Interviewer: The target is the Sporulation initiation factor Spo0A C-terminal domain-containing protein from Lachnospiraceae.

Target sequence: MVSNDIHAMLYSVGVSQCYRGYDYFITAISMIMEDSRKLHNIQREVYRPIAEQNNTSVQNVEKDIRTIRNVIMRNGGADMLEEMTGCRFRHENMPYPKEIIEIFAKYCKRIAEKP

Starting binder: SEEEDEAIFAKMDPATKKEIKAFFREQLEPAMKRAGLSEAEKERVLKALDRPARTMRLYRRFSVREGLSSEEIWEKIAEALAQ

Folding the sequences together gives this model.
Amino acid sequence: MVSNDIHAMLYSVGVSQCYRGYDYFITAISMIMEDSRKLHNIQREVYRPIAEQNNTSVQNVEKDIRTIRNVIMRNGGADMLEEMTGCRFRHENMPYPKEIIEIFAKYCKRIAEKP
Amino acid sequence: SEEEDEAIFAKMDPATKKEIKAFFREQLEPAMKRAGLSEAEKERVLKALDRPARTMRLYRRFSVREGLSSEEIWEKIAEALAQ
Repeated sequence: MVSNDIHAMLYSVGVSQCYRGYDYFITAISMIMEDSRKLHNIQREVYRPIAEQNNTSVQNVEKDIRTIRNVIMRNGGADMLEEMTGCRFRHENMPYPKEIIEIFAKYCKRIAEKP
Repeated sequence: SEEEDEAIFAKMDPATKKEIKAFFREQLEPAMKRAGLSEAEKERVLKALDRPARTMRLYRRFSVREGLSSEEIWEKIAEALAQ
């Protein structure tokens, strides 16, 4: 289950529920929290189930999630991702959408496991 | 910079801007009460939501700090905005 802190983190970088990709992104995070092996084939294991559930194409899900990545990076998200991972992300070193999904999934697991 | 972040925010689609402001207000109103802010301080916090880029930046900075609860994060933001 994705924590309420993730919703606030997304809003802090300009990602709101007005984006079609918002729910796709949250669902993707949840799926990777449950089974990180799905990262090995994210299109088949994550995007396709989401597309089927939403009566749309894998390509549309992928495009909408890429839009989420772009919004995050445009609104100061690189600093937040660096704090979460220790890795510096910049315009010339843009993280792939699945990398951001992985980062948030690992973060959610860490905060859920704290005493 | 805050000015650059506000310009980026201003270019966002109106529904998205409204949703962000509404969400921040929903988090900050209880936080101001928990922090014991004066009525003048509460007015400054709520006025800061007209230009929410600072709130966004503060949240990003505080959210990754170890040991802060969600409630503590919003209290610290409310206190910072009240100054």

All structures and binding outcomes here are computed, not measured.

The first round is I8V/S63Y. Binder I8 grazes target R74 and N75, and the backbone of binder S63 hydrogen-bonds to target Y107. What's the predicted verdict?

Designer: Unfavorable: much weaker binding, with no reliable placement on the target. Tyrosine may crowd its neighbors, but the two edits can't be separated.

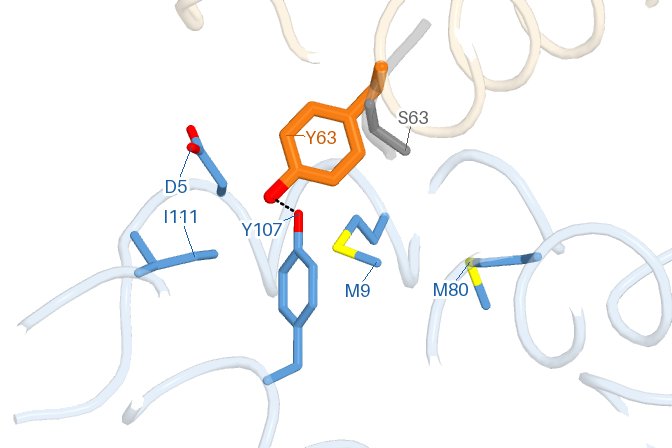
S63Y near target M9, M80 and Y107, with old side chains gray, new ones orange and target residues blue. Here and below, any dashes link polar atoms that lie close in one sampled model; some don't hold up in repeat predictions, and the text doesn't count them.

Interviewer: Next is M56F/R60N, in helix 4. M56 rests against target S12 and V13. R60 touches those plus G76 and M80, and hydrogen-bonds to the S12 and N75 backbones. How does the modelled interaction change?

Designer: It is greatly diminished, and the binder's position becomes uncertain. Phenylalanine's rigid bulk or asparagine's short reach could be responsible.

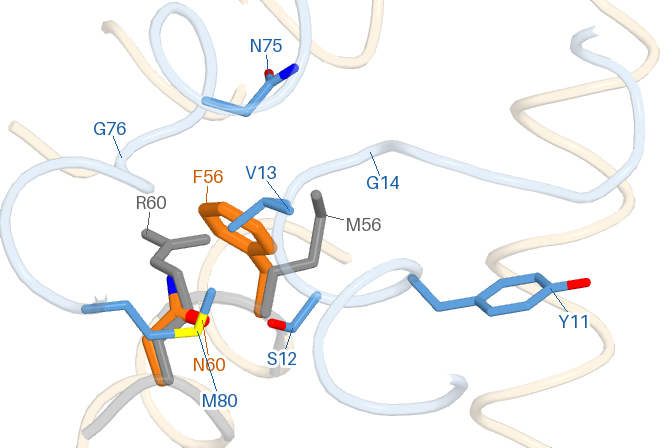
M56F/R60N near target S12, V13, N75 and M80.

Interviewer: Can S63E, at the residue whose backbone bonds to target Y107, out-bind the baseline in the predictions?

Designer: No, it falls far short, without a dependable pose. Glutamate keeps the same backbone, so its size or charge is the likelier problem.

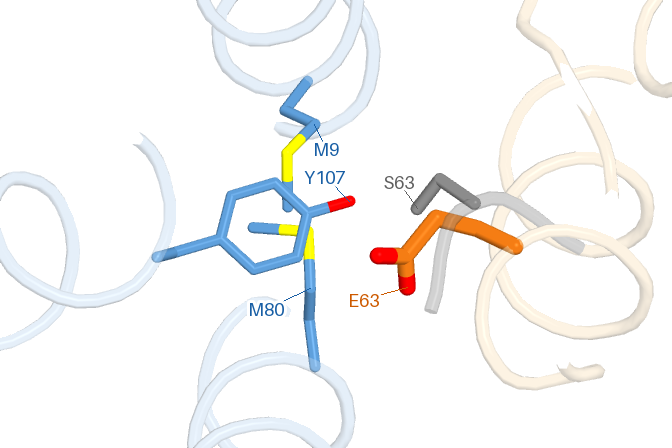
S63E near target M9, M80 and Y107.

Interviewer: I20P/R60D changes I20, which sits against target G14, and the hydrogen-bonding R60. What's the computed verdict?

Designer: Much weaker binding, and no clear docking. Proline could disrupt helix 2, while aspartate shortens the side chain and reverses its charge.

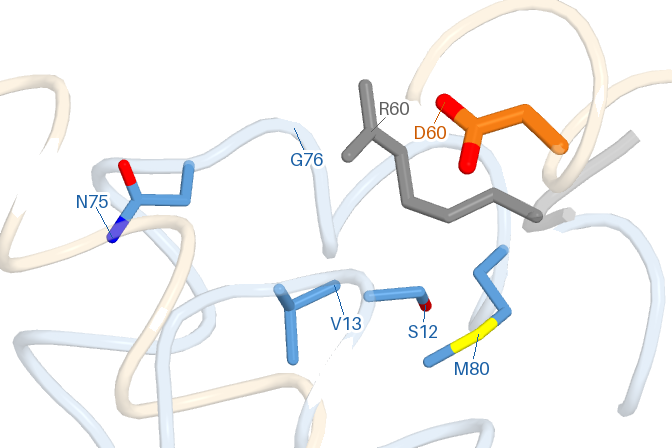
R60D near target S12, V13, N75 and M80.

Interviewer: How does R60T alone, at the arginine bonded to the target's S12 and N75 backbones, alter the predicted interaction?

Designer: It is sharply diminished, with no trustworthy pose. This isolates position 60. Threonine probably can't reach the backbone carbonyls to which arginine can donate hydrogen bonds.

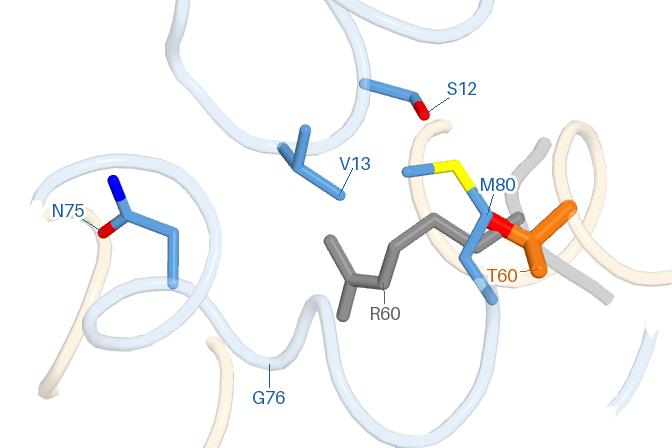
R60T near target S12, N75 and G76.

Interviewer: Y59F/R60L changes that arginine and its neighbor Y59, which lies against target A8, M9 and S12. Is it expected to beat the baseline?

Designer: No, it trails badly and finds no settled placement. Both side chains lose their hydrogen-bonding groups, and either loss might matter.

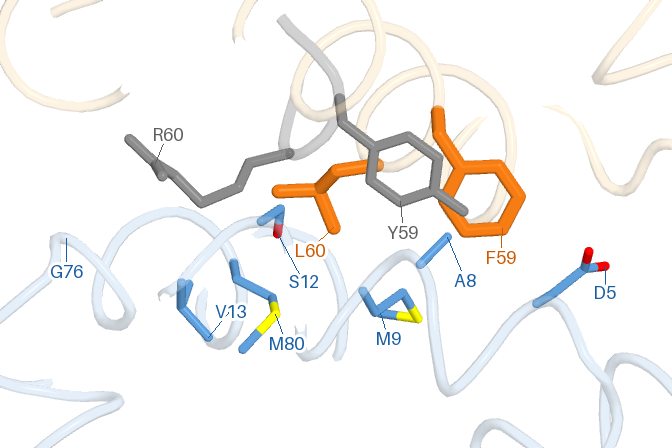
Y59F/R60L near target A8, M9, S12 and M80.

Interviewer: What's the predicted verdict on R60E, at the same contact with target S12 and N75?

Designer: Strongly unfavorable, with the pose unresolved. Glutamate is fairly long but accepts hydrogen bonds instead of donating them, so it likely makes a poor partner for carbonyls.

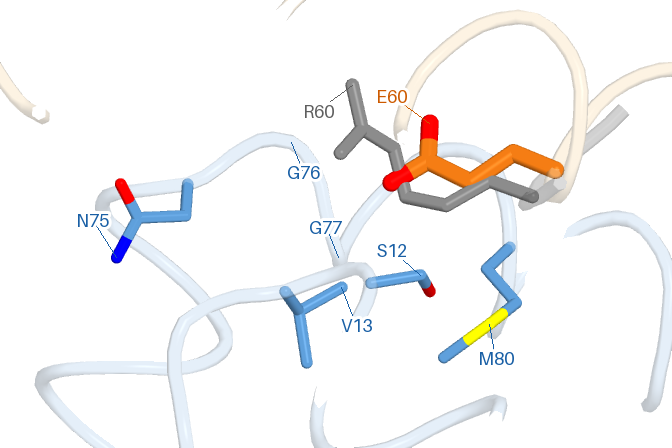
R60E near target S12, N75 and M80.

Interviewer: M12Q changes a binder loop residue that touches target G14. What happens to the modelled interaction?

Designer: It is enhanced, and this becomes the baseline. Q12 hydrogen-bonds to target Y19, R74 and the G14 backbone, while binder I8 settles against R74. An amide seems to satisfy polar groups that methionine could not.

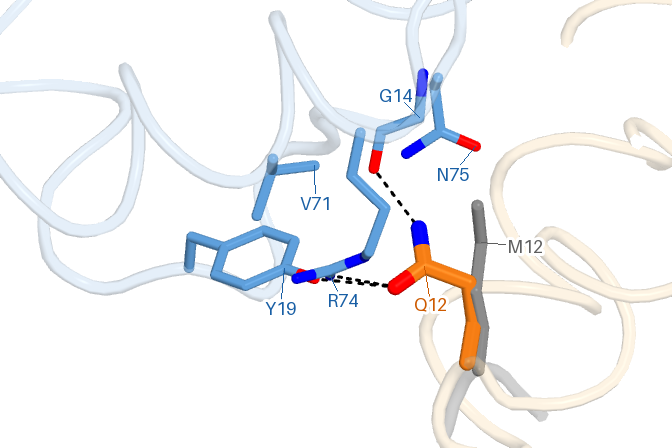
M12Q near target G14, Y19 and R74.

Interviewer: Binder F24, in helix 2, leans on target Y11. Can F24I out-bind the new baseline in the predictions?

Designer: No, it falls far short, with no convincing pose. Isoleucine is hydrophobic too, so the ring's shape and reach probably matter.

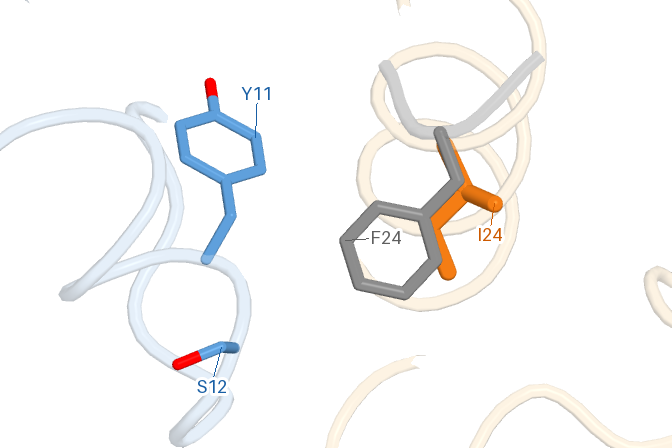
F24I near target Y11 and S12.

Interviewer: Y59L/R60N changes the pair covering target A8, M9, S12 and V13. What's the computed verdict?

Designer: Much weaker binding, and the placement is unreliable. That fits the earlier arginine replacements, leaving leucine's own effect unknown.

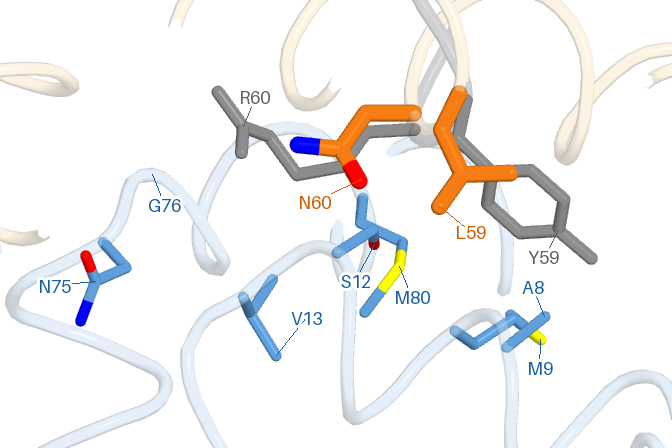
Y59L/R60N near target A8, M9, S12 and N75.

Interviewer: Binder E19 touches target Y11 and the S16 to C18 loop, hydrogen-bonding to S16 and the Q17 and C18 backbones. How does E19K alter the predicted interaction?

Designer: It is greatly diminished. K19 holds no lasting contact, binder Q12 and I20 lose their links to target G14, and binder I8 leaves R74. The loop's backbone amides likely need an acceptor, which lysine lacks.

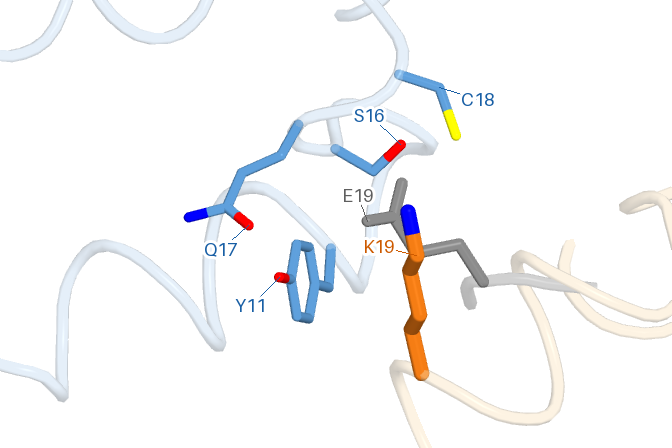
E19K near target Y11, S16, Q17 and C18.

Interviewer: Is Y59F alone, against target A8, M9 and S12, expected to outdo the baseline?

Designer: No, it is far behind, and the binder shifts. F59 touches target D5, A8 and M9, leaving S12. Binder F23 reaches target H7 and binder S70 bonds to D5, but contacts with target R74, C18 and Y11 are lost. The hydroxyl apparently helps position the binder.

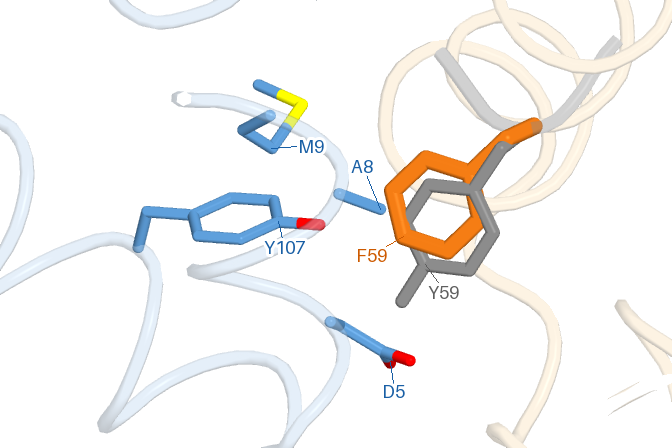
Y59F near target D5, A8 and M9.

Interviewer: Binder S70, in helix 5, only brushes target D5. What's the predicted verdict on S70A?

Designer: Much weaker binding. Alanine still brushes D5, and binder Q12 loses its bond to target G14. These contacts don't explain so large a drop.

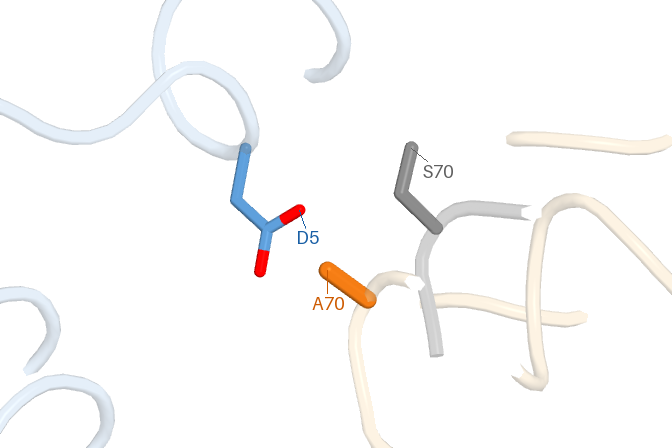
S70A near target D5.

Interviewer: E19D changes the glutamate bonded to the target's S16 to C18 loop. How does the modelled interaction respond?

Designer: It is enhanced, and the edit joins the baseline. D19 keeps the bonds to target S16 and the Q17 backbone, and trades the C18 bond for one to Y11. Binder R60 loses touch with target M80. The shorter side chain may hold the carboxylate more firmly in place.

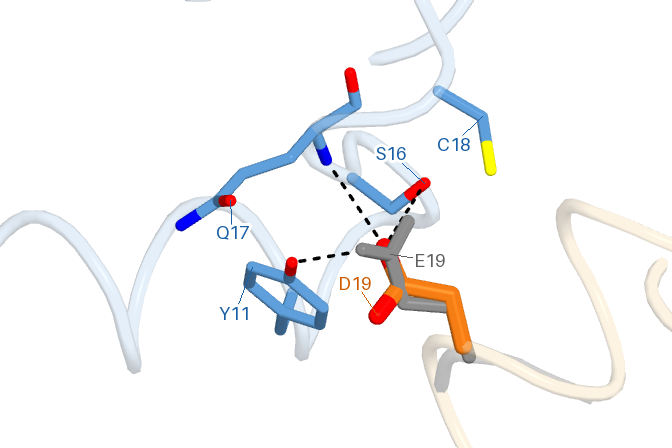
E19D near target Y11, S16, Q17 and C18.

Interviewer: Next is T16V/I73T. Binder T16 skims target G14, S16, C18 and Y19, while binder I73 has no persistent contact. Can this out-bind the baseline in the predictions?

Designer: Yes, and both edits carry forward. V16 rests against target Y19, and T73 stays clear. Binder V64 gains target M9 and M80. Binder R60 regains M80 but lies less closely against S12 and V13, and Q12 loses its G14 bond. Valine's nonpolar surface plausibly suits the tyrosine ring, though neither edit appears alone.

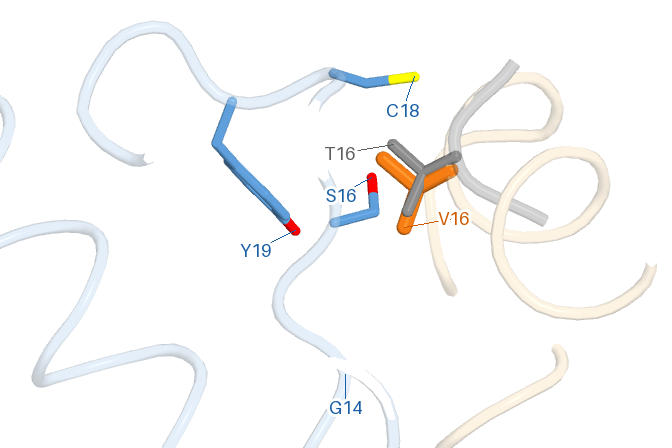
T16V near target G14, S16, C18 and Y19.

Interviewer: What's the computed verdict on A15V/Y59E? Binder A15 grazes target C18. Y59 covers target A8, M9 and S12, and now bonds to the D5 backbone.

Designer: Much weaker binding, with no dependable pose. Trading the ring for a negative charge near target D5 could hurt, but valine may contribute.

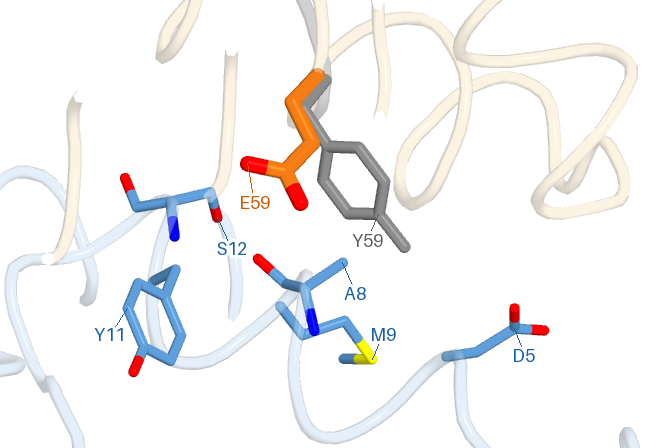
Y59E near target D5, A8, M9 and S12.

Interviewer: In I8T/R60E, binder I8 rests on target R74, and R60 touches target M80 and bonds to the S12 backbone. How does the predicted interaction change?

Designer: It is greatly diminished, and the docking is unclear. R60E alone did the same earlier, so this says little about threonine.

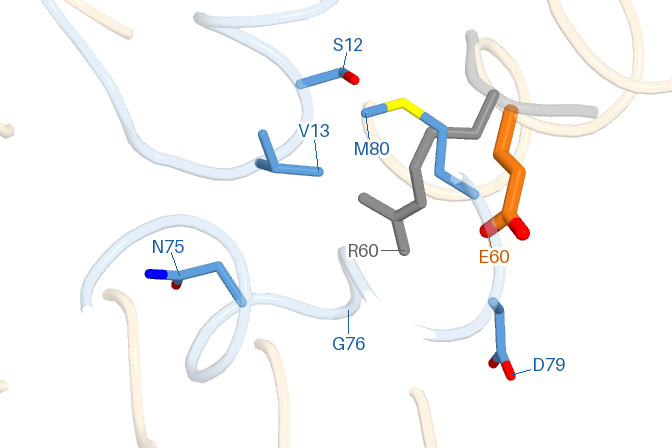
R60E near target S12, D79 and M80.

Interviewer: Binder F23 sits against target A8 and Y11. Is F23W expected to beat the baseline?

Designer: No, it roughly ties, so F23 stays. Tryptophan adds target H7, and binder I20 gains target S16, but binder M56 loses V13. There seems to be room for a larger ring, without a net benefit.

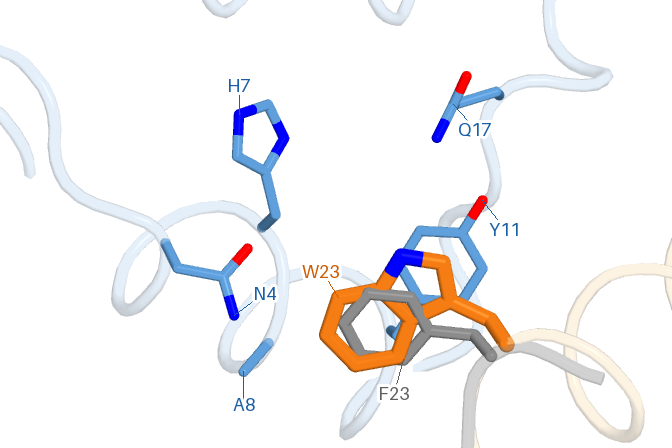
F23W near target H7, A8 and Y11.

Interviewer: Which design comes out best?

Designer: The one carrying M12Q/T16V/E19D/I73T, predicted to bind far better than the start, with a confidently modelled interface.

Final binder: SEEEDEAIFAKQDPAVKKDIKAFFREQLEPAMKRAGLSEAEKERVLKALDRPARTMRLYRRFSVREGLSSEETWEKIAEALAQ

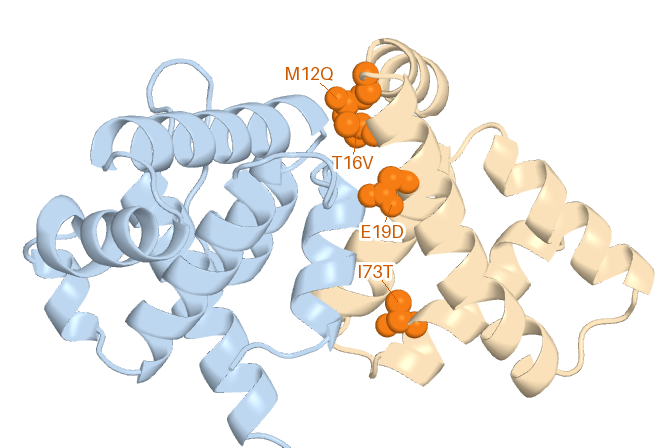
The final complex, with the target pale blue, the binder pale orange and changed side chains as orange spheres.

Interviewer: What does this target want from a binder?

Designer: Along the target's first helix, the predictions favor binder Y59, hydroxyl included, over A8, M9 and S12, and a long hydrogen-bond donor, R60, reaching the S12 backbone. They favor aromatic rings at binder 23 and 24 against target Y11. At the adjoining target loop, they favor a short acid at binder 19 and an amide at binder 12 bonding to target Y19. Binder V16 also meets that tyrosine, though its benefit is seen only together with T73.

Binder I8, I20, M56 and V64 add nonpolar contacts, and R65 forms a salt bridge with target E83, but none is tested alone. The predictions argue against replacing binder R60 or Y59, and against lysine at 19, isoleucine at 24, glutamate at 63 and alanine at 70.